Redesigning a minibinder for a Nannocystis TIGR02265 protein

The surface covered by the binder was a largely helical stretch of a Myxococcales-restricted TIGR02265 family protein from Nannocystis. Nonpolar side chains made up much of it, with charged and polar ones along the margins.

Target sequence, possibly one domain of the protein: MWRRDRRSGLDRRPAHGYVPRALRPLLDSEPAFKANVLKMMLEHVDELPEADAVRGRLGPQVQREIAEASRTQWLPGAWGPAIYEAVAAILGEAGVYEVAAEMVTAAPAMPMFQPLLRGVIHIFGREPVELLRAYPHAQKFIARNCGTCEVLFAGPTTVRFRRVPEPLRRRVWQVGQLAVIEAMLTLAGGGGKVELEASTFAATGTIDFLVHT

Starting binder, 74 residues in three helices: MSEEEEELEEFFNKLFIVLFILSAASAGNPEARRKVEKLWDEFEDVMDNGNPHRDLKKIKKKAKEVLRILLKSR

The two are predicted to dock like this:
Amino acid sequence: MWRRDRRSGLDRRPAHGYVPRALRPLLDSEPAFKANVLKMMLEHVDELPEADAVRGRLGPQVQREIAEASRTQWLPGAWGPAIYEAVAAILGEAGVYEVAAEMVTAAPAMPMFQPLLRGVIHIFGREPVELLRAYPHAQKFIARNCGTCEVLFAGPTTVRFRRVPEPLRRRVWQVGQLAVIEAMLTLAGGGGKVELEASTFAATGTIDFLVHT
Amino acid sequence: MSEEEEELEEFFNKLFIVLFILSAASAGNPEARRKVEKLWDEFEDVMDNGNPHRDLKKIKKKAKEVLRILLKSR
Repeated sequence: MWRRDRRSGLDRRPAHGYVPRALRPLLDSEPAFKANVLKMMLEHVDELPEADAVRGRLGPQVQREIAEASRTQWLPGAWGPAIYEAVAAILGEAGVYEVAAEMVTAAPAMPMFQPLLRGVIHIFGREPVELLRAYPHAQKFIARNCGTCEVLFAGPTTVRFRRVPEPLRRRVWQVGQLAVIEAMLTLAGGGGKVELEASTFAATGTIDFLVHT
Repeated sequence: MSEEEEELEEFFNKLFIVLFILSAASAGNPEARRKVEKLWDEFEDVMDNGNPHRDLKKIKKKAKEVLRILLKSR
């Protein structure tokens, strides 16, 4: 029986490497990611020289459950930020940025995907922000009960998340998402910087990623 | 874990990212979008139920078909 969940995201500072025990079934209403996402995050952690130190900050049970899960199994959403907290404890937020960006940029290395990259640059190279239109769809494929995502093209292009649940309100998670968005713009043949508009985030669960090209 | 299993796991993780990118590229092409949605379903089936060694060839072929449609539309 889960007894300690009462403090997840309530009144405590995140402890480095702390992850609530997952001794009970994940409810359909709880924030979750497909295990493939968490496995991919750990694959890129393992490419770091500091991989053992980072993994040492994650609970062995959490790591075992990620390793043993089928790729489409839903796992607790709090485990995403927990991985990035472990990275940040060893390498700072720059390490979180690097891990998250590499998940996006590693795909072009495979020969099968080179024609795809050329096609994407051809399609989006003049308007890289148009690539972000798929973000809400892809988010729904990999996450559930993690809030809503929309892309706004009035003013600066903005990726808006609403009703973000408390486990995902961690700054390291937002740094990871910022890195993914910037990496996608790079893959589209452009560039851009993302500014976080988070002034009400802790209270409301709404955060904007403002794209400056 | 064997070297082959590690390579296959890495390939699946990268294919996931490629499907994410294909979804974005297909947003303005209804034919490509429908095929990408089906490709996501097949990828999910292979990840849970298939034989990754045998099913990877099928997935690669279908991903190339989506790319062909996208390049033809330009």

The binder's first helix made most of the contacts, with the second and third adding others. Each trial edited the parent, meaning the best design so far, and was compared with it. Edits always name binder residues, and the residues they touch belong to the target. All structures, and the effect of every edit, came from computation rather than measurement.

1. L22M, A25I and D48L were applied to the starting design. In the first helix, L22 had no consistent partner and A25 rested against target F124, while loop residue D48 hydrogen-bonded to target T72. In this variant, the predicted interaction with the target was weakened, and no reliable bound arrangement emerged. Isoleucine may have crowded a space suited to alanine, and leucine could not keep the aspartate's side-chain hydrogen bond, but the effects could not be separated.

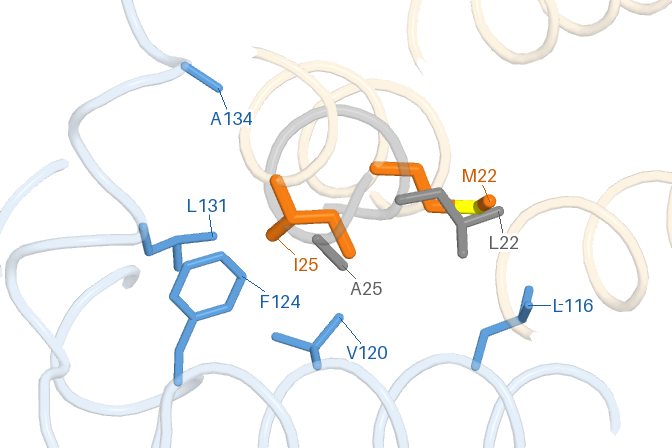
A25I and L22M near target V120, F124 and L131, with old side chains gray, new ones orange and target residues blue. Here and below, any dashes link polar atoms that lie close in one sampled model; the description keeps to bonds found in a majority of the models.

2. L22K was paired with L67Y, in the third helix, where the leucine lay against target L116. Under these edits, modelled binding was worse, and the binder's placement was uncertain. A charge near a nonpolar surface or a bulky ring at position 67 could each have been responsible.

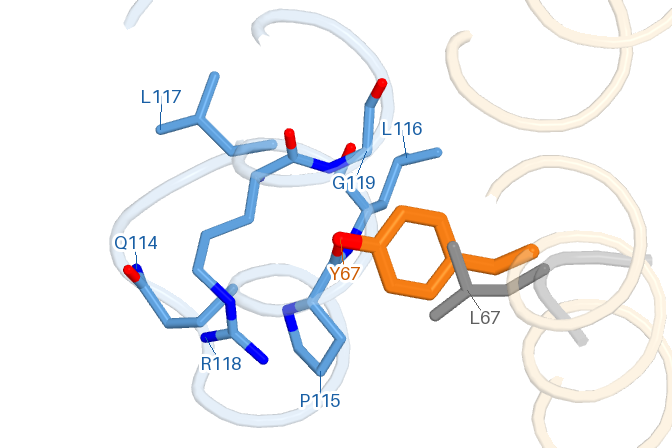
L67Y, laid onto the parent's pose, beside target P115, L116, R118 and G119.

3. V18M, F20E and R74L altered residues that touched, respectively, target F113, the pocket formed by target Y135, A138 and M184, and target H122. Against the target, this form was predicted to perform worse than the parent. It had no dependable pose to inspect. F20E was a natural suspect, because burying a carboxylate in place of an aromatic ring is usually costly.

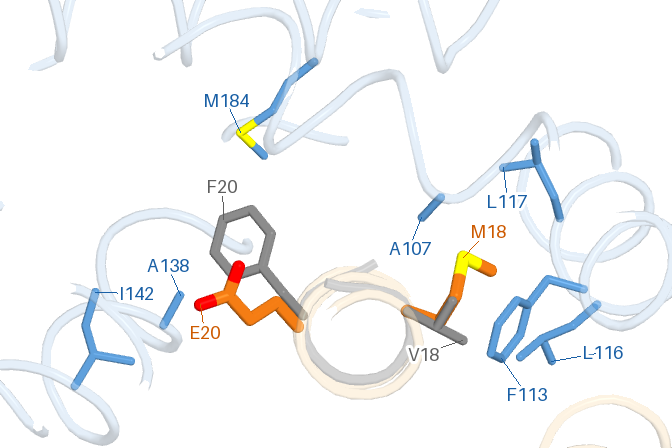
F20E and V18M among target F113, L117, A138 and M184.

4. The binder was changed by A24Y, A25P and R74V. The two alanines had touched target L131 and F124, and the terminal arginine target H122. What followed for computed binding was impairment, with no trustworthy model of the complex. Proline lacks the backbone NH that a helix needs, so A25P may have distorted the end of the main binding helix.

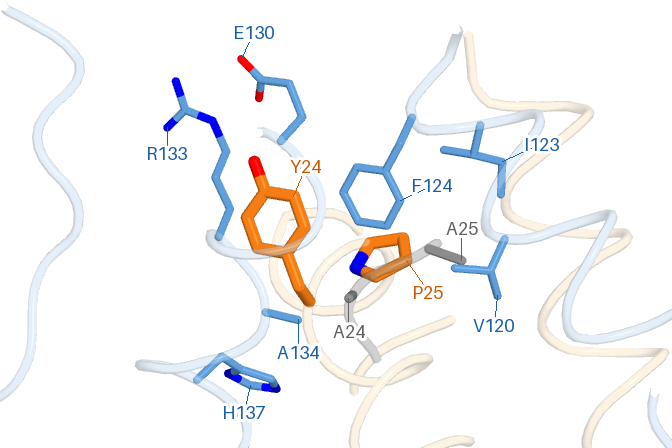
A24Y and A25P near target I123, F124, R133 and A134.

5. E9N, F20I and A24Y came together. E9 had formed a salt bridge with target R71, F20 had filled the pocket at target Y135, and A24 had met target L131. With these edits, the model suggested, the binder might well bind much as before, and the parent was kept. In a shifted pose, N9 hydrogen-bonded to target E43 and R71, while I20 retained only A138. Y24 lay against target F124, R133 and A134 and hydrogen-bonded to R133. These gains may have offset an emptier pocket, and the tolerance of tyrosine here made it a less likely culprit in trial 4.

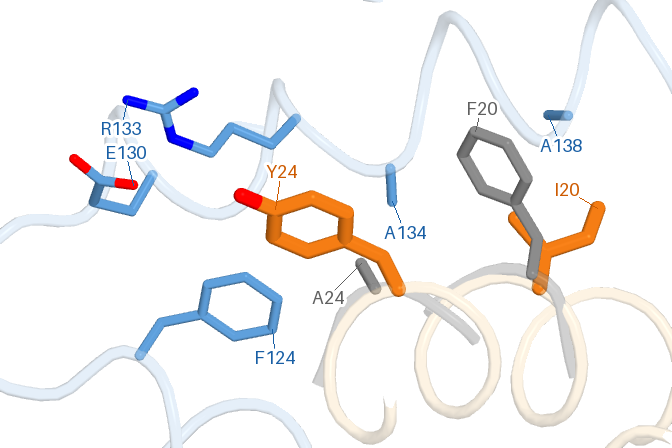
A24Y and F20I near target F124, R133, A134 and A138, with the old binder laid onto the new pose.

6. N13Y, L22W and S23Q enlarged three side chains of the first helix. N13 had touched target M40 and hydrogen-bonded to E43 and R71, L22 had no regular contact, and S23 grazed target A134 and H137. The variant's predicted affinity decreased relative to the parent, and its position on the target was unresolved. Tyrosine may have been too large for the asparagine's polar niche, although either companion could also have interfered.

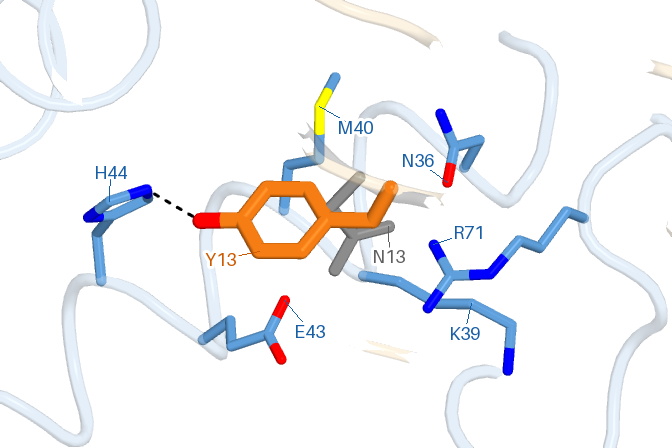
N13Y near target M40, E43, H44 and R71.

7. L67Q alone replaced the third-helix leucine that leaned on target L116. In the L67Q variant, the predicted interaction was greatly strengthened, and it became the parent. Glutamine lay against target L116 and V120 and hydrogen-bonded to the backbone of P115, L116 and R118. Its amide probably satisfied exposed backbone groups that leucine could not. Contacts also changed farther away: binder K14 gained a hydrogen bond to target H44 and binder F20 reached target L131, so part of the benefit may have come from reseating the binder.

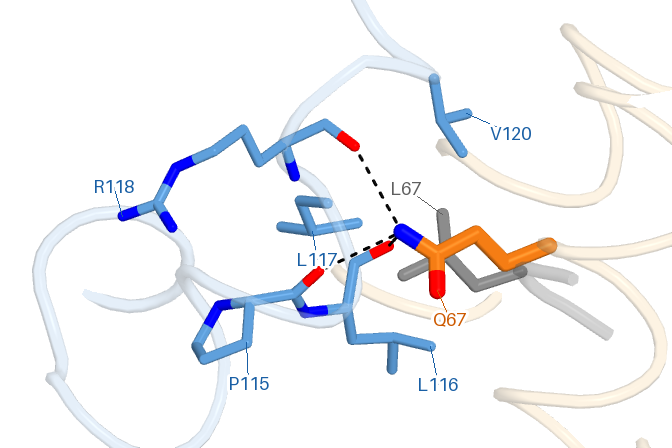
L67Q beside target P115, L116, R118 and V120.

8. L15F, E44L and K60R touched all three helices. L15 had rested on target F113, E44 had paired with the charge of target K34 and touched F141, and K60 had brushed target M112. Under these edits, modelled binding was essentially unaffected, so the L67Q parent stayed. F15 and L44 kept the nonpolar contacts, and R60 remained marginal. The salt bridge to K34 was therefore either dispensable or compensated, perhaps by a new hydrogen bond from binder W40 to target H137.

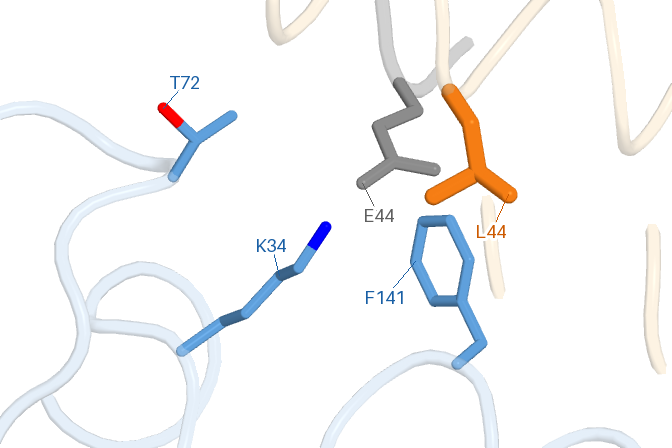
E44L near target K34, T72 and F141.

9. F12H, V18T and F20H made the first helix more polar. F12 had lain on target R71, V18 on target F113 and L117, and F20 among target L131, A134, Y135, A138 and M184. This form was predicted to perform far worse than the parent. The pose shifted: H12 still met R71, but T18 touched only L116, and H20 only A138 and F141. Polar groups probably suited these greasy surfaces poorly, in keeping with the glutamate of trial 3.

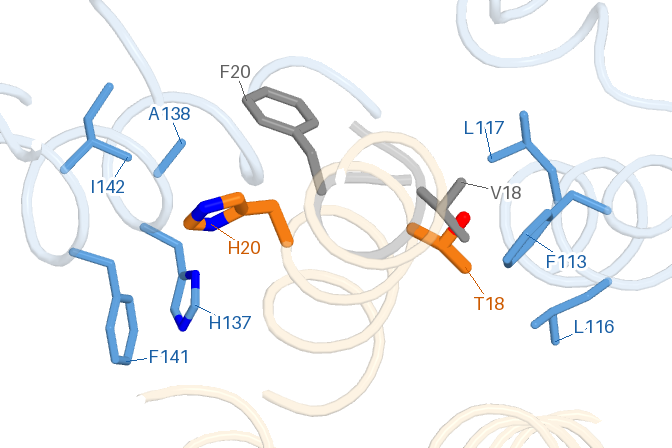
F20H and V18T near target F113, L116, A138 and F141.

10. The binder was changed by E7A and A63G. E7 had only skimmed target M112, whereas A63, in the third helix, sat against target L116. The computed consequence was impaired binding. A7 had no lasting contact, and G63 hardly reached L116. Glycine removes a packing methyl group and tends to loosen helices, making it the likelier cause.

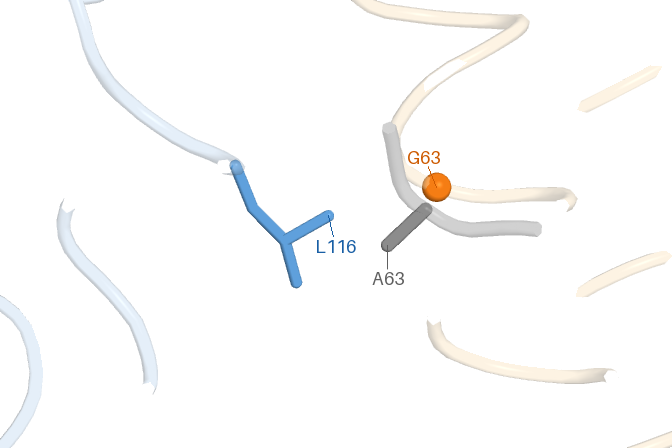
A63G beside target L116.

11. E9N, I21L and Q67L came next. E9 had its salt bridge to target R71, I21 touched target L117 and L187, and Q67 bonded to the target backbone around L116. With these edits, the binder was expected to bind more avidly, and all three were carried forward. N9 again hydrogen-bonded to target E43 and R71, plausibly helped by the removal of a negative charge near E43. L21 settled among target V120, F124, L131 and M184. The restored L67 covered target L116, G119, V120 and I123, a wider patch than at the start. Glutamine was thus not essential in this setting, though the reversion itself need not have helped.

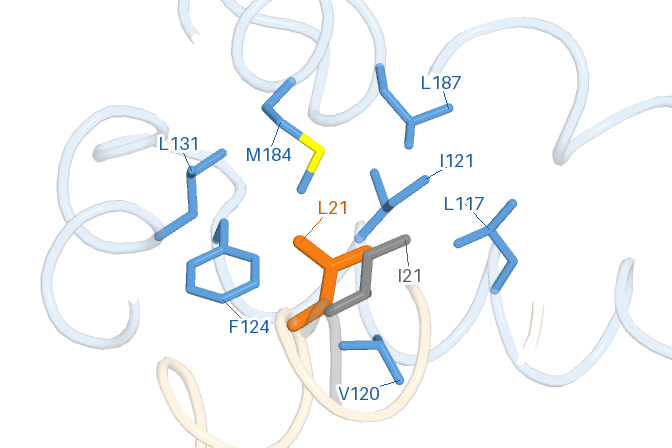
I21L among target L117, V120, F124, L131, M184 and L187.

12. E4D, F20W and K60D were combined. E4 had no stable partner, F20 occupied the pocket between target L131 and M184, and K60 touched target M112 and hydrogen-bonded to its backbone. Predicted affinity increased, and this variant became the parent. W20 kept the phenylalanine's contacts, reached target V180 and hydrogen-bonded to the backbone of L131. D4 stayed clear of the target and D60 made only glancing contact. Tryptophan was the most plausible contributor, since it offers both a larger nonpolar face and a ring NH, although it was not tested alone.

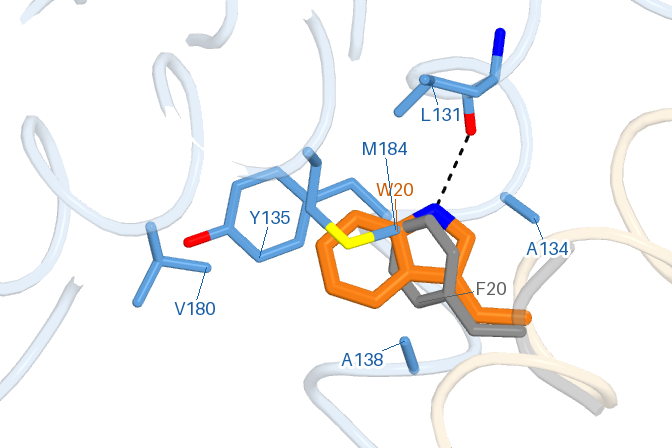
F20W among target L131, A134, Y135, A138, V180 and M184.

13. L8Y replaced a leucine that grazed target R71 and M110, and I17V shortened a side chain lying against target V104 and M184. In this variant, the predicted interaction was greatly weakened. Y8 found no regular partner, and V17 kept M184 but exchanged V104 for A107. Binder E10 also lost its hydrogen bond to target H44. Losing a single carbon may have loosened a close fit at position 17, though the tyrosine could have shared the blame.

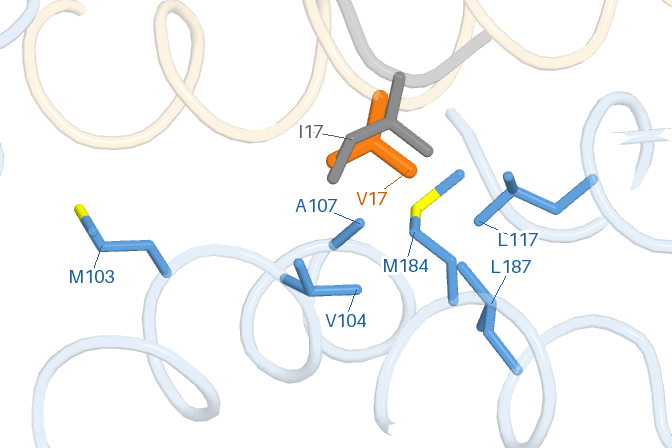
I17V near target V104, A107 and M184.

14. F11M alone replaced a first-helix ring that rested on target M110, M112 and F113. Under F11M, modelled binding was far worse. Methionine kept M110 and M112 but lost F113, and the pose shifted, with binder K14 moving against target A106 and A107 and binder E10 losing target H44. In this parent, the ring apparently helped to hold the helix in position.

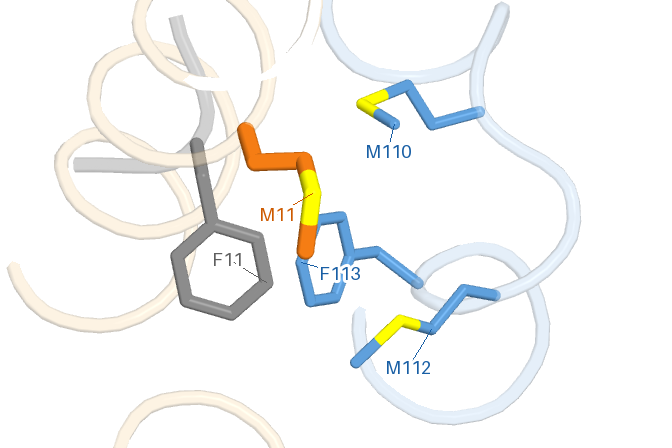
F11M beside target M110, M112 and F113.

15. M1F, F12W and V18I introduced larger side chains. M1 had touched target E43, F12 target R71, and V18 target F113, L116 and L117. This form was predicted to perform far worse than the parent. F1 lost its contact, W12 stayed on R71, and I18 no longer reached L117. Binder K14 also lost its hydrogen bonds to the target backbone. Extra bulk may have disturbed the seating of the helix, but the contacts did not single out a cause.

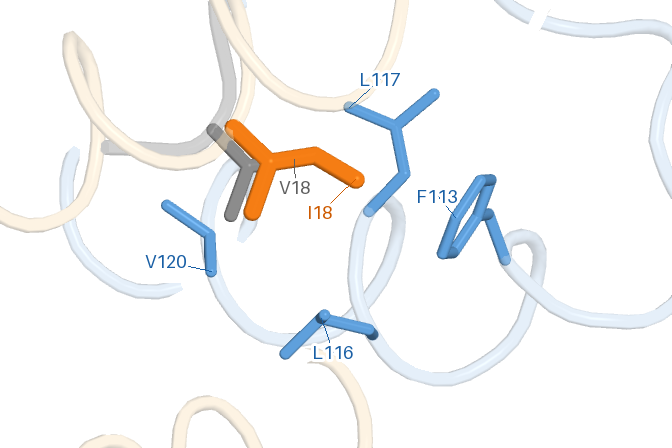
V18I near target F113, L116, L117 and V120.

16. The binder was changed by F11M and K14A. F11 had covered target M110, M112 and F113, while K14 hydrogen-bonded to the backbone of target V104 and A106 and touched P108 and F113. What followed for computed binding was enhancement, and both edits entered the parent. M11 again touched M110 and M112, A14 fitted against target A107 and M110, and binder D60 now met target F113. Since F11M alone had fared so poorly, K14A made the difference in that background. Alanine may have let the helix settle where a long, charged lysine became an obstacle once the ring was gone.

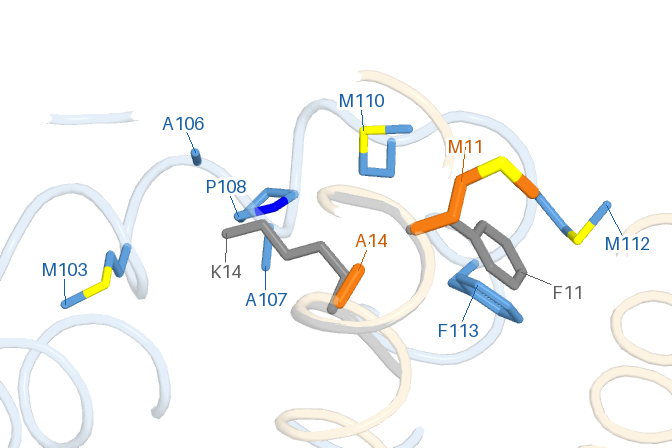
K14A and F11M near target A106, A107, M110, M112 and F113.

17. N51H altered a loop residue that had no persistent contact with the target. With N51H, the binder was expected to bind about as before, and the parent was retained. Histidine likewise stayed out of the interface, which probably explained the indifference.

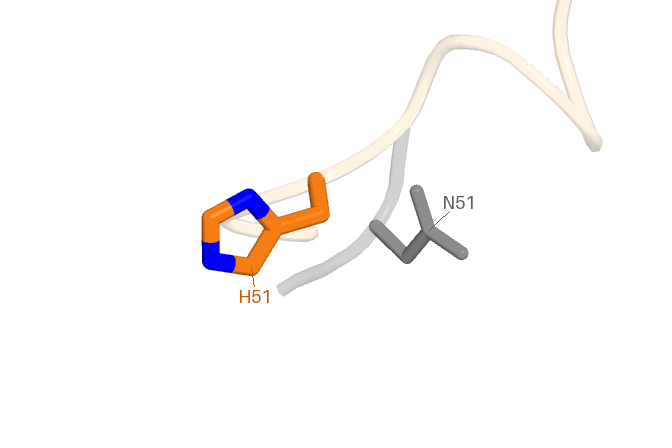
N51H, with no target residue close enough to be drawn.

18. E10K, I17L and R74V were tried together. E10 had touched target M40 and M110 and hydrogen-bonded to H44, despite lying near the like charge of E43. I17 had rested on target V104 and M184, and R74 had brushed target H122 and I123. Predicted affinity decreased relative to the parent. K10 kept only M110, L17 touched its neighbours lightly, and V74 made no consistent contact. Any relief of repulsion was seemingly outweighed by the lost hydrogen bond or looser packing. As in trial 13, position 17 appeared sensitive to shape.

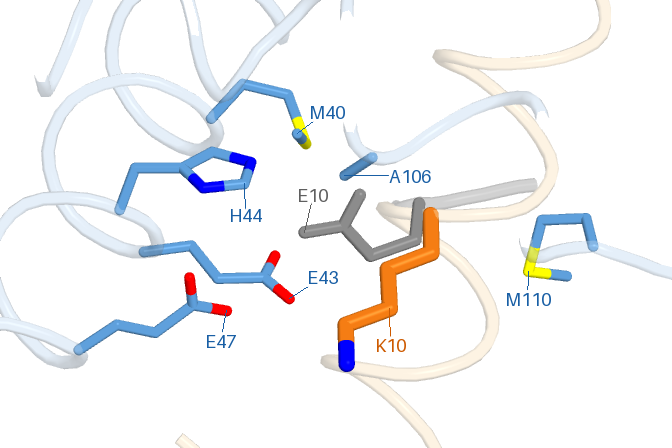
E10K near target M40, E43, H44 and M110.

The best design overall came from trial 16. It carried E4D, E9N, F11M, K14A, F20W, I21L and K60D, with position 67 back to leucine. Its interface was modelled with confidence, and its predicted binding was far better than that of the start.

Final sequence: MSEDEEELNEMFNALFIVLWLLSAASAGNPEARRKVEKLWDEFEDVMDNGNPHRDLKKIDKKAKEVLRILLKSR

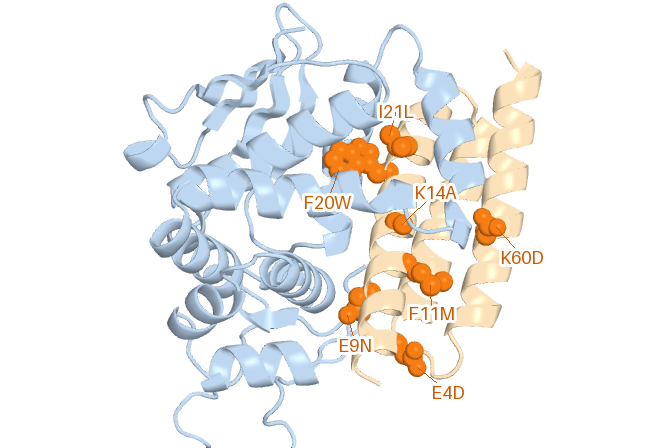
The final complex, with the target pale blue, the binder pale orange and side chains that differ from the start as orange spheres.

The predictions favored a first helix with a closely fitted nonpolar face. Binder position 20 did best with tryptophan, filling the pocket at target L131, Y135 and M184, and position 21 with leucine near target V120 and F124. Binder F16 covered target F141 and I142, while I17 and V18 were best left unchanged. Methionine at position 11 was favored only with alanine at 14. Toward the polar margin, binder N9, E10 and D48 supplied hydrogen bonds to target E43, H44, R71 and T72. On the third helix, binder A63 and either leucine or glutamine at 67, depending on context, covered target L116.

The predictions disfavored variants with charged or small polar residues at binder position 20, reshaped side chains at 17 or 18, glycine at 63, or bulkier residues or proline at 25. Because most of these edits came in groups, the individual warnings remain inferences. The best-supported caution was to avoid removing the ring at position 11 while lysine remained at 14.